# Tuning a minibinder against a bacterial nucleotidyltransferase domain

A phenylalanine sat on one helix of the target, with tyrosines and acidic side chains for neighbors. This patch, on a bacterial nucleotidyltransferase domain-containing protein, was the site for a 93-residue helical minibinder. Every structure and binding effect described here was computed, and however plausible, none was measured.

Target sequence: MHRILTDNMDKIKVLCIRHNVKSLHAFGSVCTDKFDINSDIDLLISFKPMNYAEYGDTYFELAEKFEFLFKRPVDLITDKSLSNPYFIESVNLTKIPVYEA

Starting binder: SALRRLSRAIRQAKTSKDSRDPSVLKIARLFRRLEAQGLEGADIEEAEELRDVALRIAEDNPDDEAVVHNFFMVAFAADRLIEAVRELRREAQ

Structure prediction before any mutation:
């Protein structure tokens, strides 16, 4: 697991708890030796149950807080948003758990 | 940050529908205009049109859960943008 994740683990956990997160995984370049200063961070997230308006506000706020924490763009992808079976398979084969409630 | 949230929703929504779809292209064109105008100058009618196109995509694809979810999120973010613009205009009066 890359240092950008492990060095920030306590802050990631606090954000996840405060934003009703069920699970958070990293995938993409942050899980490989190709991650560099110009790389985005790709995260896959699942939330505990919420009503729709609360869900939207929670998602956008958390994405912005992760970008502030990591000082770079974050692609925060929800499990509900995925439809391409090949992309889903690729993510599931390469993802690394970061937080589990 | 309402414009940034809408940008994020559109980017996510493009993963579930062909980016060459005429309705997706219309959302992209409307967003580029809104982004160029900035939050203070954003055209509420164009933001409402963007929201309505996103809702129609979701309504037209009821069996595709990702499309429904993703385009409802676009509409939600567009509504938040409209609200933010209206609030700024009330404060300016």
């Amino acid at each position: 697991m890359h240092r950008i994740l492990t060095d920030n683990m306590d802050k990631i956990k606090v954000l996840c708890i405060r934003h009703n997160v069920k699970s958070l995984h990293a995938f993409g370049s942050v899980c490989t030796d190709k991650f560099d200063i110009n790389s985005d961070i790709d995260l896959l997230i699942s939330f505990k149950p919420m009503n729709y308006a609360e869900y939207g506000d929670t998602y956008f706020e958390l994405a912005e807080k992760f970008e502030f924490l990591f000082k770079r763009p974050v692609d925060l992808i929800t499990d509900k948003s995925l439809s391409n079976p090949y992309f889903i398979e690729s993510v599931n084969l390469t993802k690394i758990p970061v937080y589990e409630a | 940050s309402a414009l940034r949230r809408l940008s994020r929703a559109i980017r996510q929504a493009k993963t579930s529908k062909d980016s060459r779809d005429p309705s997706v292209l219309k959302i992209a064109r409307l967003f580029r205009r809104l982004e160029a105008q900035g939050l203070e100058g954003a055209d509420i009618e164009e933001a409402e049109e963007l929201r309505d196109v996103a809702l129609r995509i979701a309504e037209d694809n009821p069996d595709d859960e990702a499309v429904v979810h993703n385009f409802f999120m676009v509409a939600f973010a567009a509504d938040r943008l409209i609200e933010a613009v209206r609030e700024l205009r009330r404060e300016a009066q």

The binder met the site with helices 1 and 4, which both touched that phenylalanine, the target's Phe60. In each round, a script mutated the current lead, initially the starting design, and the result was compared with that lead. All mutations were in the binder.

Round 1. Asn70Asp + Phe76Ala changed helix 4, where Asn70 hydrogen-bonded to the backbone of the target's Ser81 and Phe76 lay against its Tyr52, Ala53, Gly56, Asp57 and Phe60. The pair came out behind in the prediction. Asp70 still bonded to Ser81, but Ala76 had no lasting contact. Losing the ring's broad packing was a plausible cost, though the mutations were not separated here.

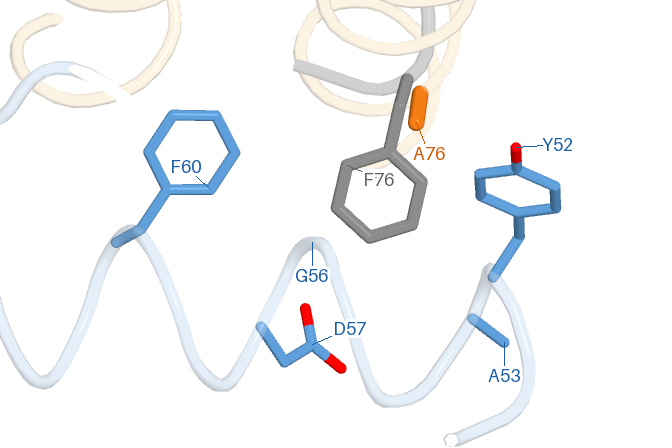
Phe76Ala beside the target's Tyr52, Ala53, Gly56, Asp57 and Phe60, with the old side chain in gray, the new one in orange and target residues in blue. In every panel, a dashed line is a polar contact in that particular model; the text follows the consensus of the predictions, so the two can differ.

Round 2. Gln12Trp replaced a helix 1 residue that hydrogen-bonded to the target's Tyr59 and touched Ser81. It was expected to reduce affinity. Trp12 rested on the target's Ile77 instead, and the rigid, bulky ring apparently did not repay the contacts it displaced.

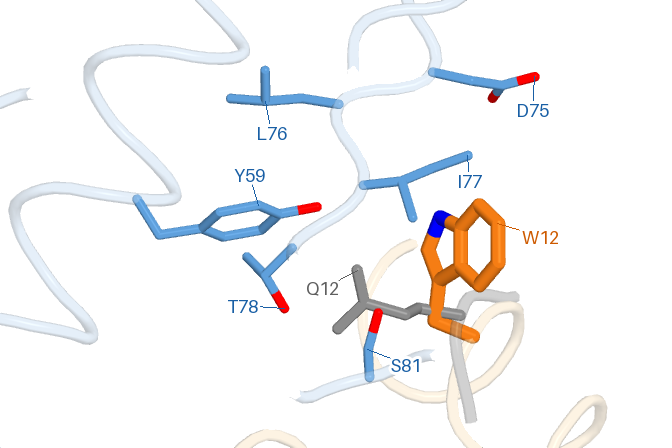
Gln12Trp with the target's Tyr59, Ile77, Thr78 and Ser81.

Round 3. Ala66Gln + Phe72Met altered two helix 4 residues: Ala66 touched the target's Ser83, while Phe72 met Tyr52 through packing and a backbone hydrogen bond. The calculation strongly disfavored the pair. No reliable bound structure emerged, and neither mutation could be singled out.

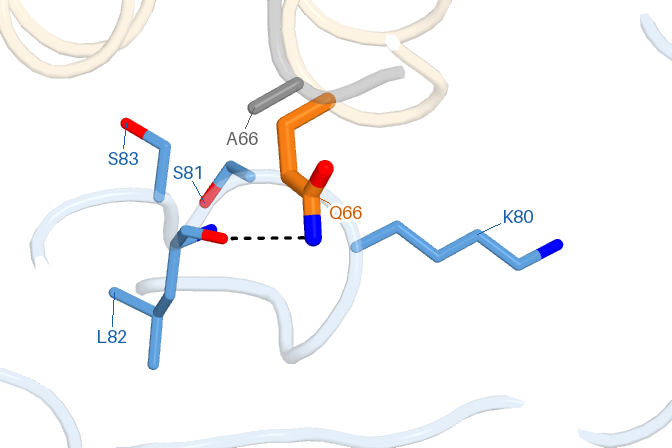
Ala66Gln near the target's Lys80, Ser81, Leu82 and Ser83.

Round 4. Arg5Ser shortened a helix 1 side chain that lay against the target's Phe60 and Glu64 and formed a salt bridge with the latter. Binding was predicted to weaken sharply, and the binder's placement became uncertain. Serine probably lacked both the reach and the charge for Glu64.

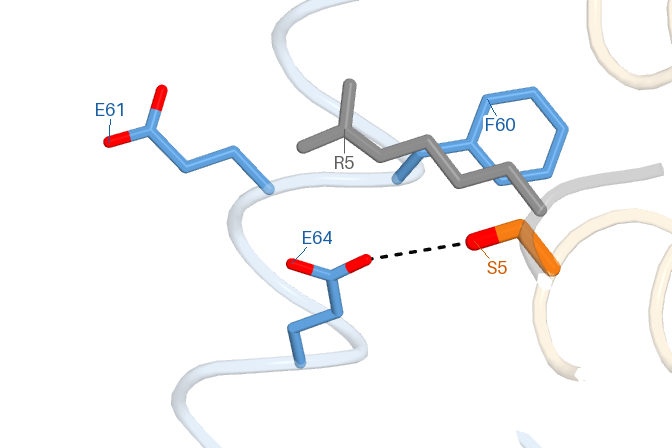
Arg5Ser with the target's Phe60, Glu61 and Glu64.

Round 5. Arg5Lys put a different positive group at the same contact with the target's Phe60 and Glu64. It came out far behind in the prediction, without a dependable binding arrangement. Charge alone seemed insufficient, perhaps because arginine's flat guanidinium group can both cover a surface and pair with a carboxylate.

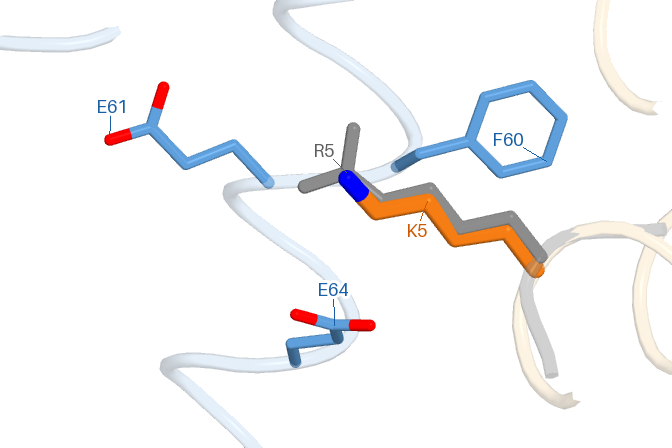
Arg5Lys with the target's Phe60, Glu61 and Glu64.

Round 6. Arg5Leu placed a hydrophobic side chain where arginine had spanned the target's Phe60 and Glu64. A large drop in affinity was expected, and the complex could not be modelled with confidence. Leucine might suit an aromatic neighbor, but it offered the glutamate no partner.

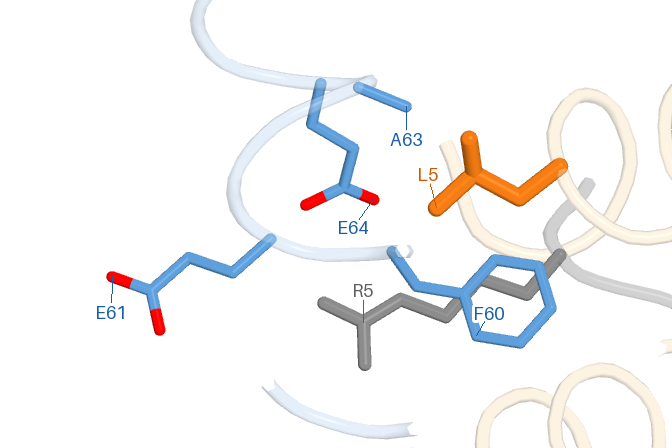
Arg5Leu with the target's Phe60, Glu61, Ala63 and Glu64.

Round 7. Arg5Ile + Ala66Ser changed both the arginine at the target's Phe60 and Glu64 and the alanine beside Ser83. This combination was heavily disfavored by the calculation and yielded no trustworthy complex. Removing Arg5 could have been enough, judging by the single mutations, so the effect of Ser66 remained unknown.

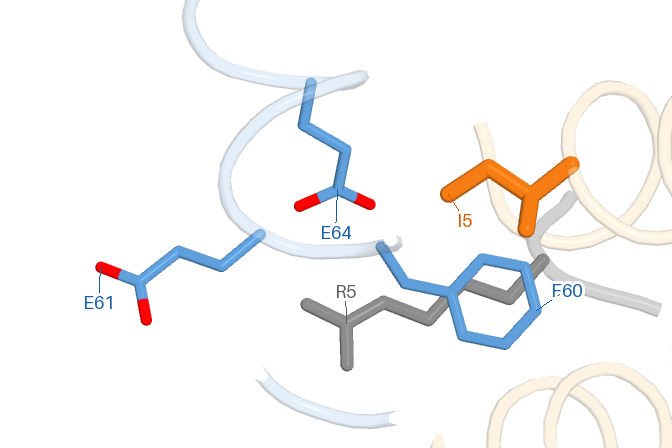
Arg5Ile with the target's Phe60, Glu61 and Glu64.

Round 8. Arg8Leu replaced a helix 1 residue that nestled against the target's Tyr59, Phe60 and Ala63, formed a salt bridge with Glu67 and hydrogen-bonded to the backbone of Val74. Predicted binding weakened greatly, leaving the binder without a clear position. Leucine could supply neither polar interaction, which was the likely problem.

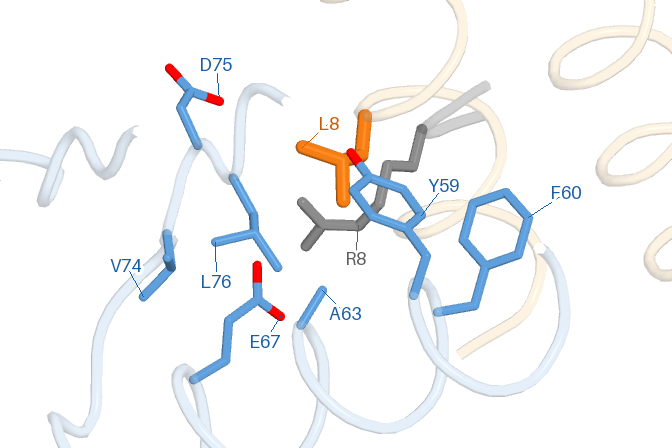
Arg8Leu with the target's Tyr59, Phe60, Ala63, Glu67 and Val74.

Round 9. Ser1Ile changed the binder's first residue, which only grazed the target's Glu64. It finished far behind in the prediction, with no convincing bound structure. So faint a starting contact did not explain so large an effect.

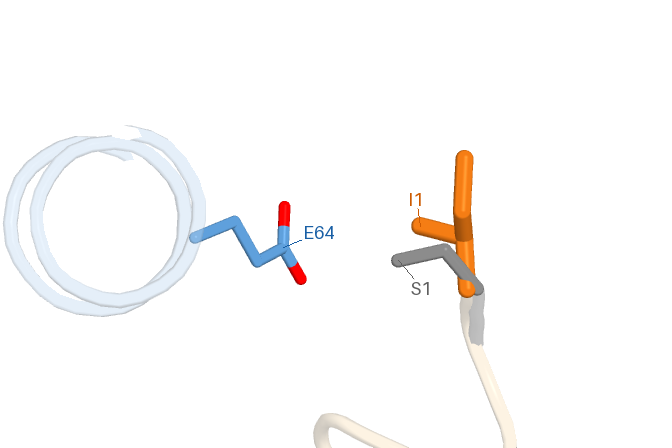
Ser1Ile near the target's Glu64.

Round 10. Arg8Lys kept a positive charge on the residue that linked the target's Glu67 and Val74 backbone while lying against Tyr59, Phe60 and Ala63. It was expected to reduce affinity severely, and the docking was unreliable. Lysine's single amino group probably could not bridge the partners that arginine's forked tip reached.

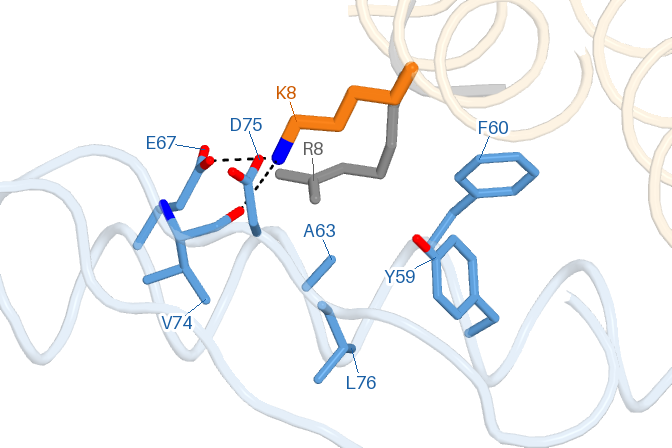
Arg8Lys with the target's Tyr59, Phe60, Ala63, Glu67 and Val74.

Round 11. Arg5Glu + Arg8Ile swapped both arginines that touched the target's Phe60, the partners of Glu64 and Glu67 respectively. The calculation disfavored this by a wide margin and settled on no credible complex. Neither salt bridge was possible, and Glu5 may also have repelled Glu64, though the individual costs were unresolved.

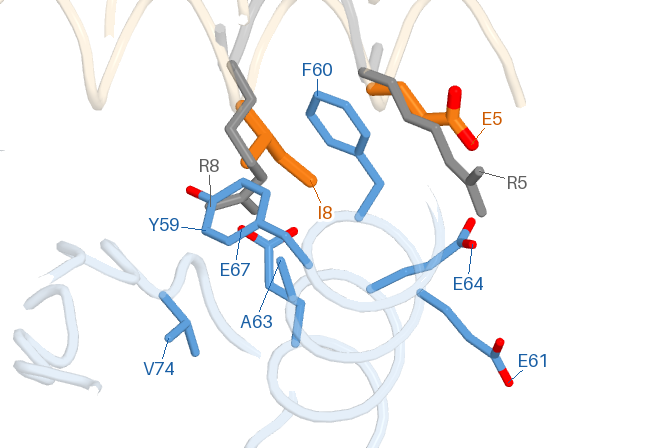
Arg5Glu + Arg8Ile with the target's Tyr59, Phe60, Glu64, Glu67 and Val74.

Round 12. Arg8Asn put a neutral amide in place of the arginine that reached past the target's Tyr59 and Phe60 to Glu67 and Val74. It was predicted to weaken binding dramatically, with the binding mode left in doubt. Asparagine can donate hydrogen bonds, but was presumably too short, as well as uncharged.

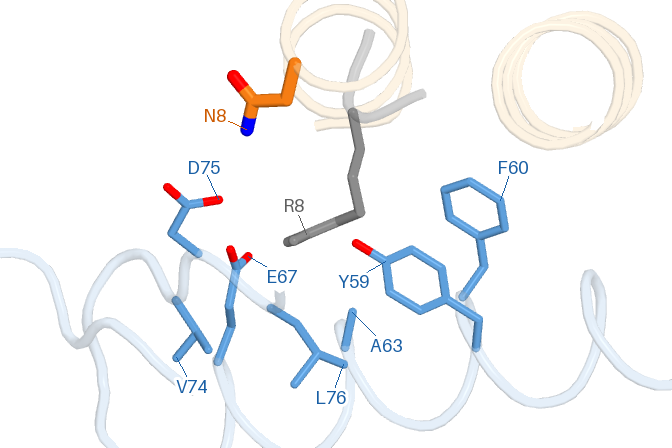
Arg8Asn with the target's Tyr59, Phe60, Ala63, Glu67 and Val74.

Round 13. Phe72Gly removed the ring that leaned on the target's Tyr52, at a position whose backbone also hydrogen-bonded to that tyrosine. The mutation was expected to enhance affinity and became the current lead. Gly72 kept the hydrogen bond without the packing. Perhaps the ring had crowded Tyr52, although the contacts alone did not account for the gain.

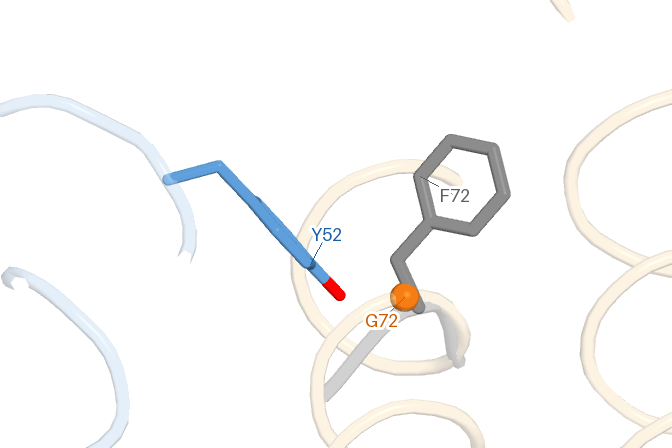
Phe72Gly beside the target's Tyr52.

Round 14. Asn70Asp, now by itself on the Gly72 lead, changed the residue that touched the target's Ser81 and bonded to its backbone. It came out ahead in the prediction and was carried forward. Asp70 hydrogen-bonded to Ser81, and the binder's His69 gained a bond to Tyr55 while losing one to Thr78. The binder's Gln12 also let go of Tyr59, and its Ala66 of Ser83. A carboxylate accepts hydrogen bonds well and may have suited the serine better. This pointed to Phe76Ala as the liability in round 1, though the background differed.

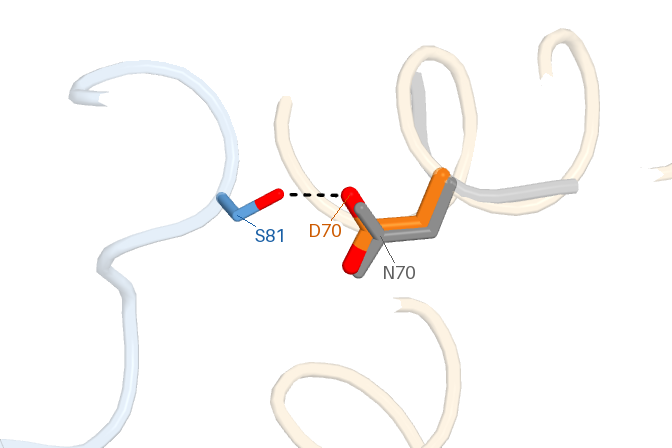
Asn70Asp beside the target's Ser81.

Round 15. Arg5Ser was tried on the lead carrying Asp70 and Gly72, where Arg5 still touched the target's Phe60 and paired with Glu64. The calculation strongly disfavored it. This time contacts could be read: Ser5 still touched Phe60, but the salt bridge was gone. New hydrogen bonds, from the binder's Ser1 backbone to Glu64 and its Thr15 to Ser81, apparently could not compensate.

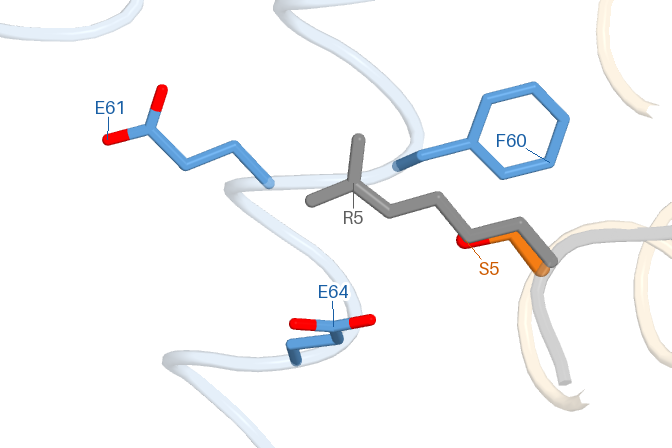
Arg5Ser with the target's Phe60, Glu61 and Glu64.

Round 16. Ser1Gly trimmed the terminal residue that brushed the target's Glu64. Predicted affinity was essentially unchanged, and the current lead stayed. Gly1 made the same marginal contact, suggesting that the serine side chain contributed little.

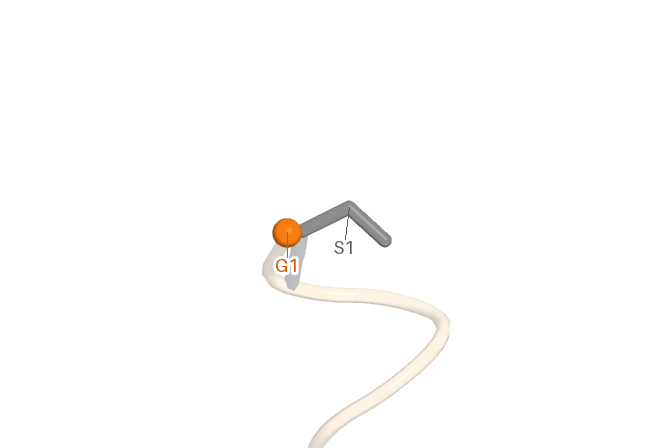
Ser1Gly, with no target residue close enough to be drawn.

Round 17. Gln12Arg + Phe76His changed both contacting helices. Gln12 by then hydrogen-bonded to the target's Thr78 and Ser81, while Phe76 covered Tyr52, Ala53, Gly56, Asp57 and Phe60. The pair was predicted to strengthen binding and became the current lead. Arg12 gave up those hydrogen bonds to lie against Ile77, and the binder's His69 gained one to Ser81. His76 stayed against Ala53, Gly56 and Phe60 and hydrogen-bonded to Asp57. A polar ring plausibly suited this partly acidic surface, but neither mutation was tested alone.

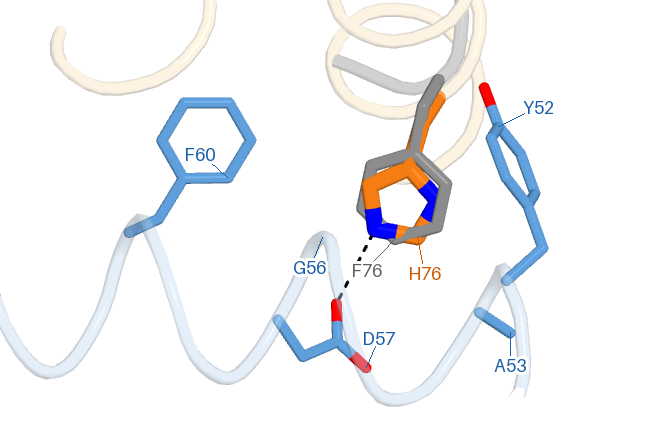
Phe76His with the target's Tyr52, Ala53, Gly56, Asp57 and Phe60.

The best design overall carried Gln12Arg + Asn70Asp + Phe72Gly + Phe76His. It came out far ahead of the starting binder in the prediction, with a confidently modelled interface.

Final binder: SALRRLSRAIRRAKTSKDSRDPSVLKIARLFRRLEAQGLEGADIEEAEELRDVALRIAEDNPDDEAVVHDFGMVAHAADRLIEAVRELRREAQ

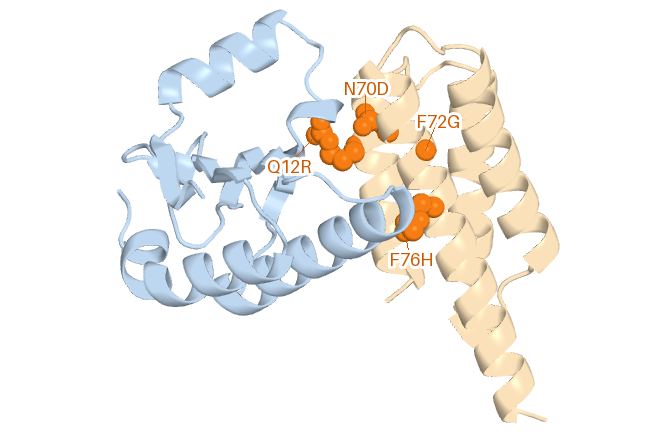
The final complex, with the target in pale blue, the binder in pale orange and the side chains that differ from the start as orange spheres.

Against this target, the predictions favored arginine at binder positions 5 and 8, where it both packed against the target's Phe60 and reached Glu64 or Glu67. Every replacement tried, even lysine, was strongly disfavored. The binder's Ala9, Met73 and Ala77 completed the packing around Phe60, His69 bonded to Tyr55 and Ser81, and Arg4 and Arg80 paired with Glu67 and Asp57, though none of these was varied.

Along helix 4, the calculation favored aspartate at 70, facing the target's Ser81, and glycine at 72, where a backbone bond to Tyr52 seemed sufficient. Position 76 appeared to want a ring, with histidine favored in combination with arginine at 12. Beyond losing either key arginine, the predictions argued against tryptophan at 12, isoleucine at 1 and, less certainly, alanine at 76 and the pairing of Gln66 with Met72.